Interviewer: An arginine in a loop marks this site on a helix-turn-helix domain-containing protein from Catenibacterium.

The target is: MLTIKQIRVGADLTLKSASELCGCSIPTFQKWEEEPRKMELGAFSNLVDYYNKKNPTRQILYTDVEF

The starting nanobody, numbered sequentially along its chain, is: QVQLQESGGGLVQAGGSLRLSCAASGSIFSSRNYGWYRQAPGKQRELLASISRVGNTYYADSVKDRFTISRDNAKNTVYLQINSLKPEDTAVYYCNSARPGLRDEGDDYWGQGTQVTVSS

The two are predicted to dock like this:
Amino acid sequence: MLTIKQIRVGADLTLKSASELCGCSIPTFQKWEEEPRKMELGAFSNLVDYYNKKNPTRQILYTDVEF
Amino acid sequence: QVQLQESGGGLVQAGGSLRLSCAASGSIFSSRNYGWYRQAPGKQRELLASISRVGNTYYADSVKDRFTISRDNAKNTVYLQINSLKPEDTAVYYCNSARPGLRDEGDDYWGQGTQVTVSS
């Protein structure tokens, strides 16, 4: 099972670039890493899609993520 | 544990086609992602195509109009159809099995490769 932070780091995103990708503030993204169940579904979708483009041989599903 | 066996390589004229197969042994076939790589003499191994557990595909730009990856979960087999072959496609072709999400290459499995040789 993967955490939100592992997905961000695995996609080579800083907190700043992840927050820009997901349309939120840096503190909001940090909160989502600590409390994944609070992450907006659209933001989560953007993060996973970006990860899979960066890691085409290791693509993940929503069900691989621990909330 | 997964063991991979490639087949279907050979000598082919430029413009020809081959279908490569990668037979996977083990009960975890459906839980893994698969990819095809190639390595020509004196060059680094390059990723050509990959396919996820749910059939999402990726292709390197150099091959995306000519190569097609597919998987048959009932036969535990991954295929690479390679069309319009050029002499520059000459290489050993390798199948790879990867765990989703992690970059730890210790969890990857590789076949021994199948030679593809394209004559002009």

How do they meet?

Designer: Every structure and every verdict on binding here is computed, not measured. That arginine, target R58, forms a salt bridge with the binder's D108 and hydrogen bonds with its CDR3 backbone. The binder's N33 and S50 hydrogen-bond to the backbone of the same target loop.

Interviewer: Take the binder mutant R53->K + R99->P + R103->K. What happens?

Designer: R53 lies against target L61 and pairs with target D64, R99's backbone bonds to target R58, and R103 engages target D12 and N55. Predicted affinity falls, and no reliable pose emerges. Lysine's shorter reach or proline's rigidity could be responsible.

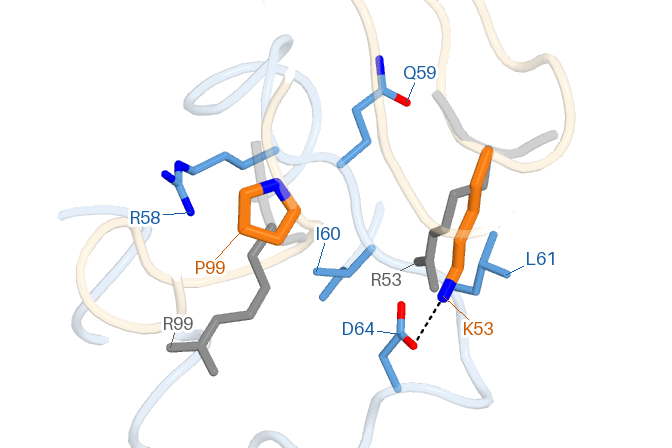
R53->K and R99->P near target R58, L61 and D64, with old side chains gray, new ones orange and target residues blue. These views use one predicted model apiece and draw its polar contacts as dashes; the text counts only contacts that most of the models share.

Interviewer: What about S52->G, in CDR2?

Designer: S52 only grazes target Q59. Predicted binding is essentially unchanged, so the start remains the incumbent. Glycine has no lasting contact. Gains elsewhere, including a hydrogen bond from binder N56 to target Q59, may offset the lost bond between L102's backbone and target R58.

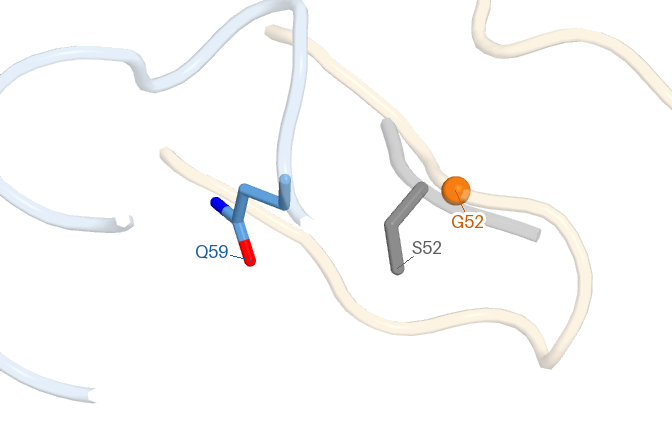
S52->G beside target Q59.

Interviewer: And Y58->I + L102->S + E105->S?

Designer: Y58 in CDR2 rests on target P56. In CDR3, L102 touches target L2 and bonds through its backbone to target R58, which E105 brushes. The mutant ranks higher and becomes the incumbent. I58 fits against target N52, P56 and Q59, while S102 keeps the backbone bond but loses target L2. Broader packing by the branched isoleucine may help, though no edit can be credited alone.

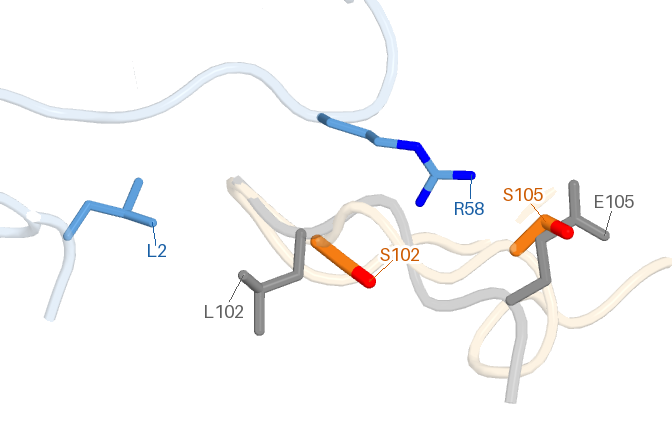
L102->S and E105->S near target L2 and R58.

Interviewer: How does V54->Y + T57->L + D108->V fare?

Designer: In CDR2, V54 sits against target L61 and binder T57 skims target Q59. D108 holds the salt bridge to target R58. Predicted binding is far weaker, with no dependable pose. Removing the arginine's charge partner is a plausible cause, as is crowding by tyrosine.

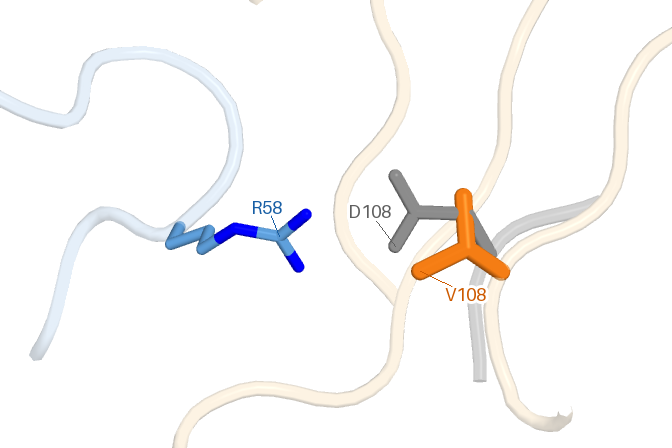
D108->V beside target R58, overlaid on the earlier pose.

Interviewer: What comes of S52->T + I58->K + S105->E?

Designer: S52 now contacts target Q59, I58 covers target N52, P56 and Q59, and S105 grazes target R58. Predicted affinity falls sharply, and the nanobody's placement is uncertain. Lysine may suit that packing site poorly, but its effect is not isolated.

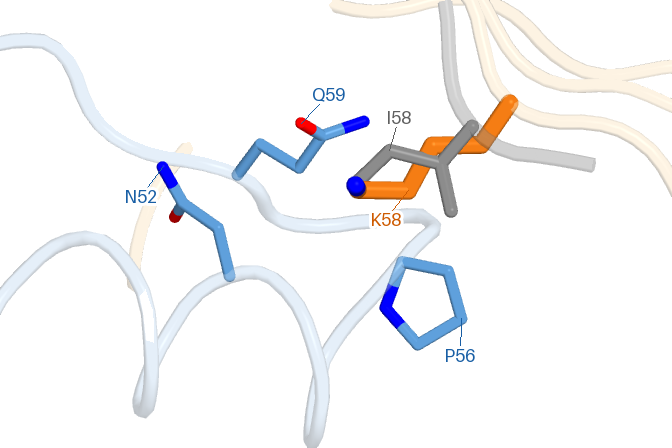
I58->K near target N52, P56 and Q59.

Interviewer: And R53->K + G101->I + R103->N?

Designer: R53 meets target L61 and D64, G101 bonds backbone to backbone with target R58, and R103 now lies along target V9 and G10. This ranks far lower and yields no trustworthy complex. Isoleucine might obstruct the close backbone approach glycine allows, and replacing the arginines could contribute.

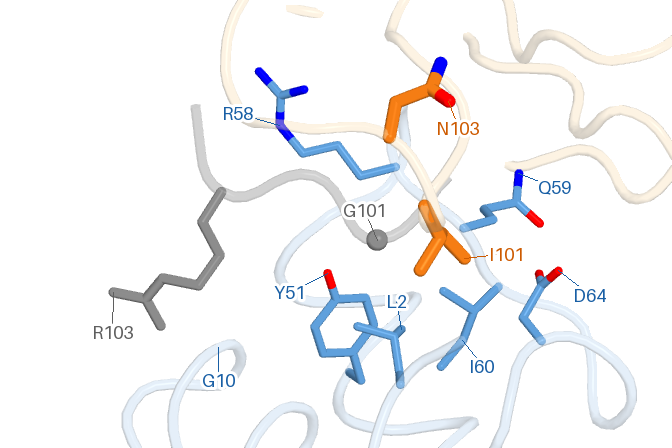
G101->I and R103->N near target G10, Y51 and R58, overlaid on the earlier pose.

Interviewer: What does N96->A do?

Designer: N96, at the base of CDR3, lightly touches target T57. Predicted binding is improved, and the edit is kept. Alanine makes no stable contact itself. Binder S102 trades its backbone bond to target R58 for a side-chain bond, and framework L47 loses contact with target T57. These shifts do not clearly explain the gain.

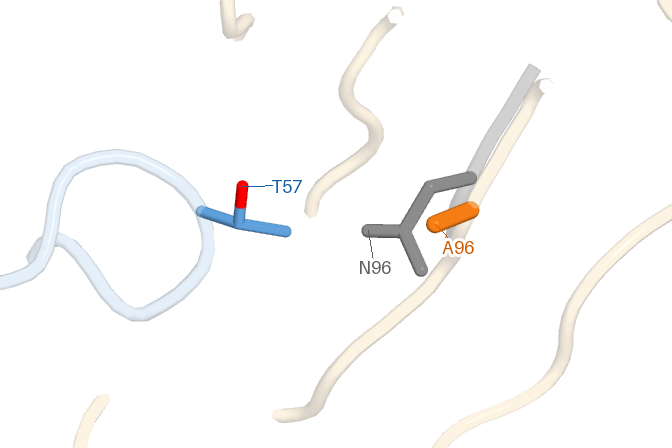
N96->A beside target T57.

Interviewer: And nearby, A98->L?

Designer: A98 nestles against target T57. Predicted binding is greatly reduced, leaving no reliable pose. Since this edit stands alone, the likely reading is that the space beside the target loop fits a methyl group but not leucine.

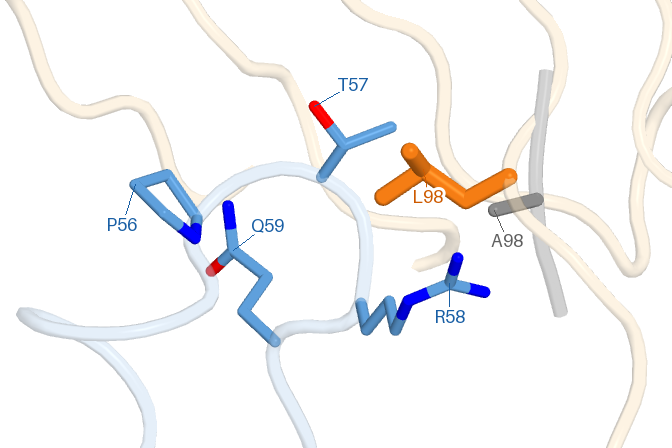
A98->L near target P56 through Q59, overlaid on the earlier pose.

Interviewer: What about S52->T by itself?

Designer: S52 leans on target Q59. The mutant ranks lower. Threonine keeps that contact and S102 regains its backbone bond, but binder N56 loses its backbone bond to target Q59, and A98 comes away from target T57. The extra methyl may nudge the surfaces out of register.

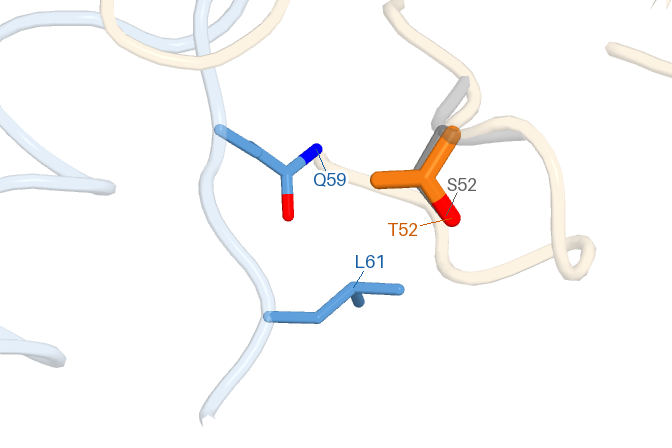
S52->T near target Q59 and L61.

Interviewer: How about I58->Y + S102->L + G106->D?

Designer: I58 spans target N52, P56 and Q59, S102 bonds to target R58, and G106 has no regular partner. Predicted affinity falls steeply, without a credible pose. The first two edits restore starting residues, perhaps undoing their joint fit, while aspartate could alter CDR3's shape or charge.

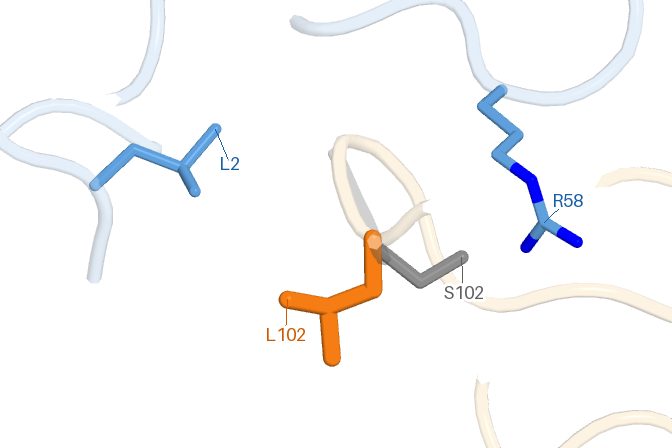
S102->L near target L2 and R58.

Interviewer: What happens with D104->Y?

Designer: D104, in CDR3, only brushes target R58. Predicted binding is much weaker, and the pose is unresolved. So faint a contact does not explain that, though the loop may struggle to accommodate an aromatic ring.

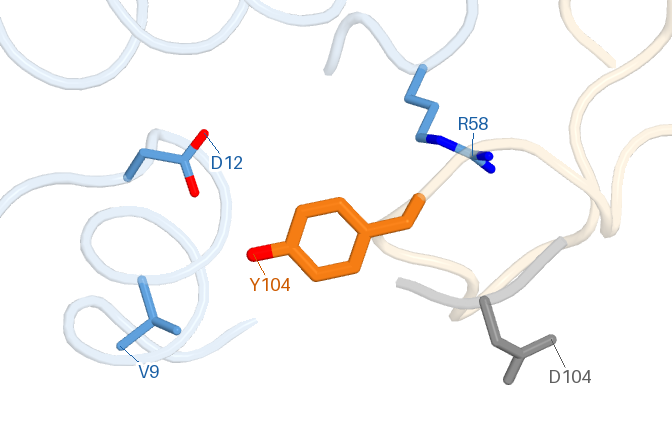
D104->Y near target V9, D12 and R58, overlaid on the earlier pose.

Interviewer: And S52->G on the present incumbent?

Designer: Here S52 rests against target Q59. Predicted affinity rises, making this the incumbent. Glycine scarcely touches that glutamine, but binder N56 gains a hydrogen bond to it, while R53 leaves target L61. Removing the side chain may let CDR2 settle closer. The same edit was neutral earlier, despite the same new bond, so its value seems to depend on the surrounding residues.

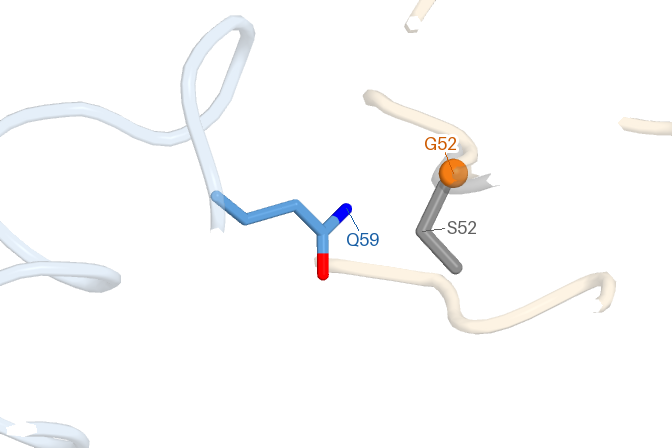
S52->G next to target Q59.

Interviewer: What does I58->R give?

Designer: I58 still lies across target N52, P56 and Q59. The mutant ranks far lower, with no convincing placement. Together with the lysine mutant, this suggests that the patch prefers compact hydrophobic packing to a long, positively charged side chain.

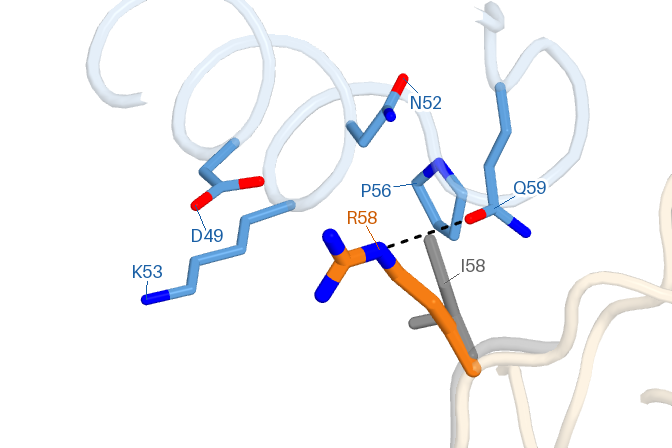
I58->R near target N52, K53, P56 and Q59.

Interviewer: And S97->T + S102->E + S105->W, all in CDR3?

Designer: S97 has no persistent contact, S102 hydrogen-bonds to target R58, and S105 skims it. Predicted binding is sharply reduced, and no pose is dependable. Glutamate could in principle pair with arginine, but each edit adds bulk, which may distort the loop.

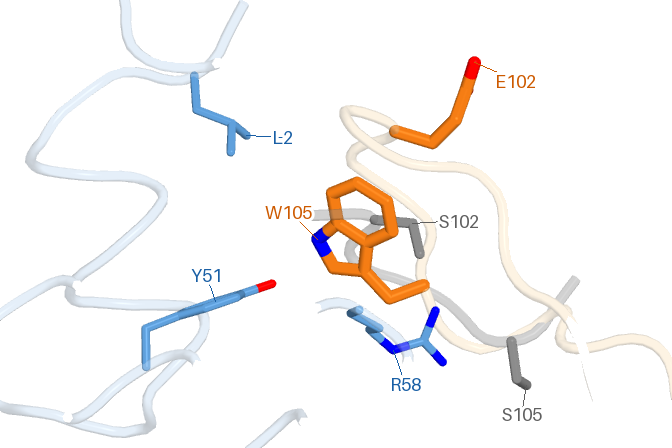
S105->W and S102->E near target L2, Y51 and R58, overlaid on the earlier pose.

Interviewer: How does N33->T + R53->H + D104->Q compare?

Designer: N33, in CDR1, bonds to the backbone of target T57 and Q59. R53 pairs with target D64, and D104 grazes target R58. Predicted binding is far weaker, and the arrangement is uncertain. Threonine probably cannot reproduce the amide's bonds, nor mostly neutral histidine the salt bridge, but the effects cannot be separated.

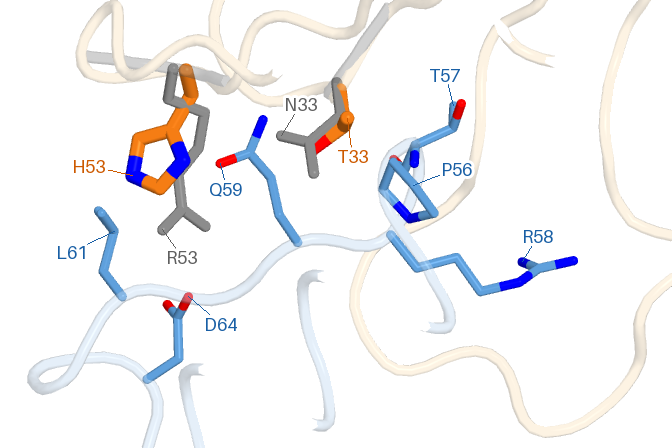
N33->T and R53->H near target T57, Q59 and D64, overlaid on the earlier pose.

Interviewer: What about I28->S + R103->S + D104->N?

Designer: I28 in CDR1 has no lasting contact, R103 by now hardly reaches target V9, and D104 brushes target R58. Predicted binding is stronger, and all three edits carry forward. Neither serine holds on to the target, and N104 remains marginal, so the contacts leave the gain unexplained.

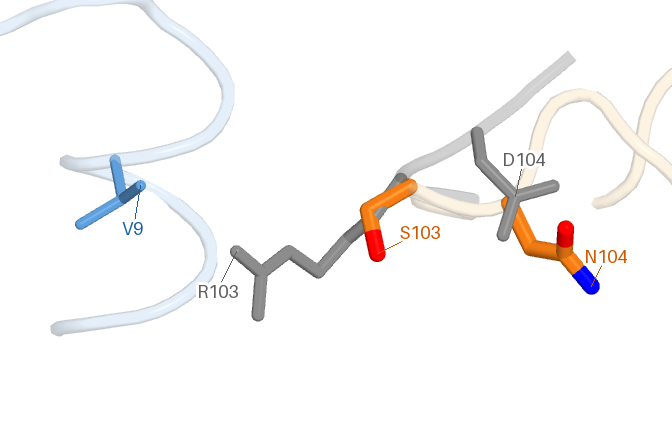
R103->S and D104->N with target V9.

Interviewer: And G101->P?

Designer: G101 shares a backbone hydrogen bond with target R58. Predicted affinity falls a long way, with no reliable pose. Proline restricts the backbone and lacks an amide hydrogen. As the isoleucine mutant also suggests, this position may need glycine's small size and flexibility.

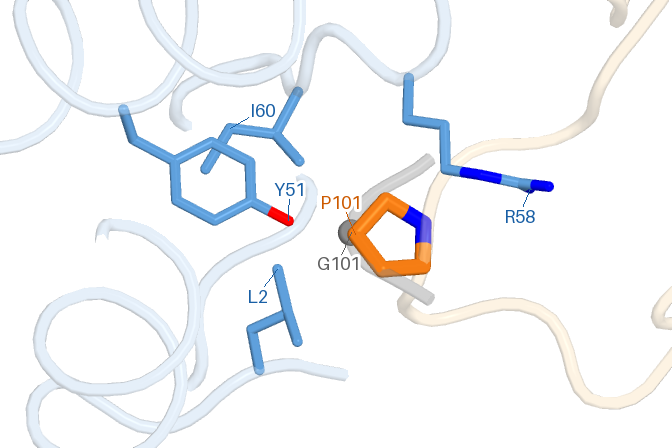
G101->P near target L2, Y51, R58 and I60.

Interviewer: Which design comes out best overall?

Designer: The incumbent carrying I28->S + S52->G + Y58->I + N96->A + L102->S + R103->S + D104->N + E105->S. It ranks far higher than the start, and its interface is predicted with confidence.

Its sequence is: QVQLQESGGGLVQAGGSLRLSCAASGSSFSSRNYGWYRQAPGKQRELLASIGRVGNTIYADSVKDRFTISRDNAKNTVYLQINSLKPEDTAVYYCASARPGSSNSGDDYWGQGTQVTVSS

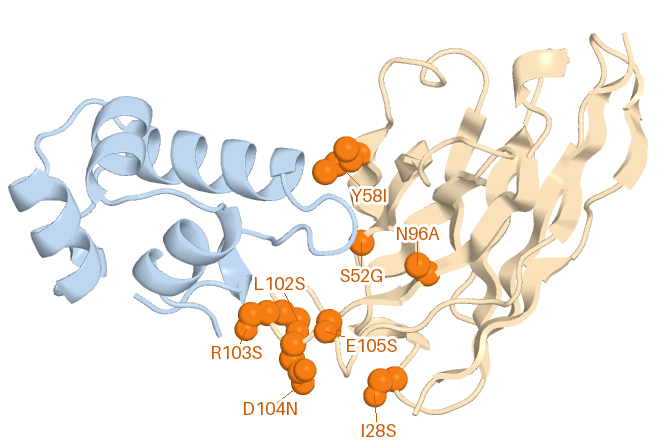
The whole final complex, with the target pale blue, the binder pale orange and side chains that differ from the start as orange spheres.

Interviewer: So what does this target want from a binder?

Designer: The predictions favor a close fit around the target loop from P56 to L61. Target R58 takes a salt bridge from binder D108 and hydrogen bonds from the backbones of G101 and S102. Short polar side chains at binder N33 and S50 bond to the target backbone, while framework Y37 bonds to target T57 and N56 to target Q59. Binder R53 supplies a positive charge for target D64.

For packing, they favor aliphatic side chains: I58 across target N52, P56 and Q59, L47 on target P56, V54 on target L61, and the small A98 against target T57 and R58. Glycine at binder position 52 and alanine at 96 also suit this background. Several roles, including those of N33, R53 and D108, rest on modelled contacts and combined edits, so they are less certain.

The predictions disfavor a long positive side chain at binder position 58, added bulk at 52 or 98, proline at 101 and tyrosine at 104. They favor keeping the residues around the target loop small, with its hydrogen bonds and charge partners in place.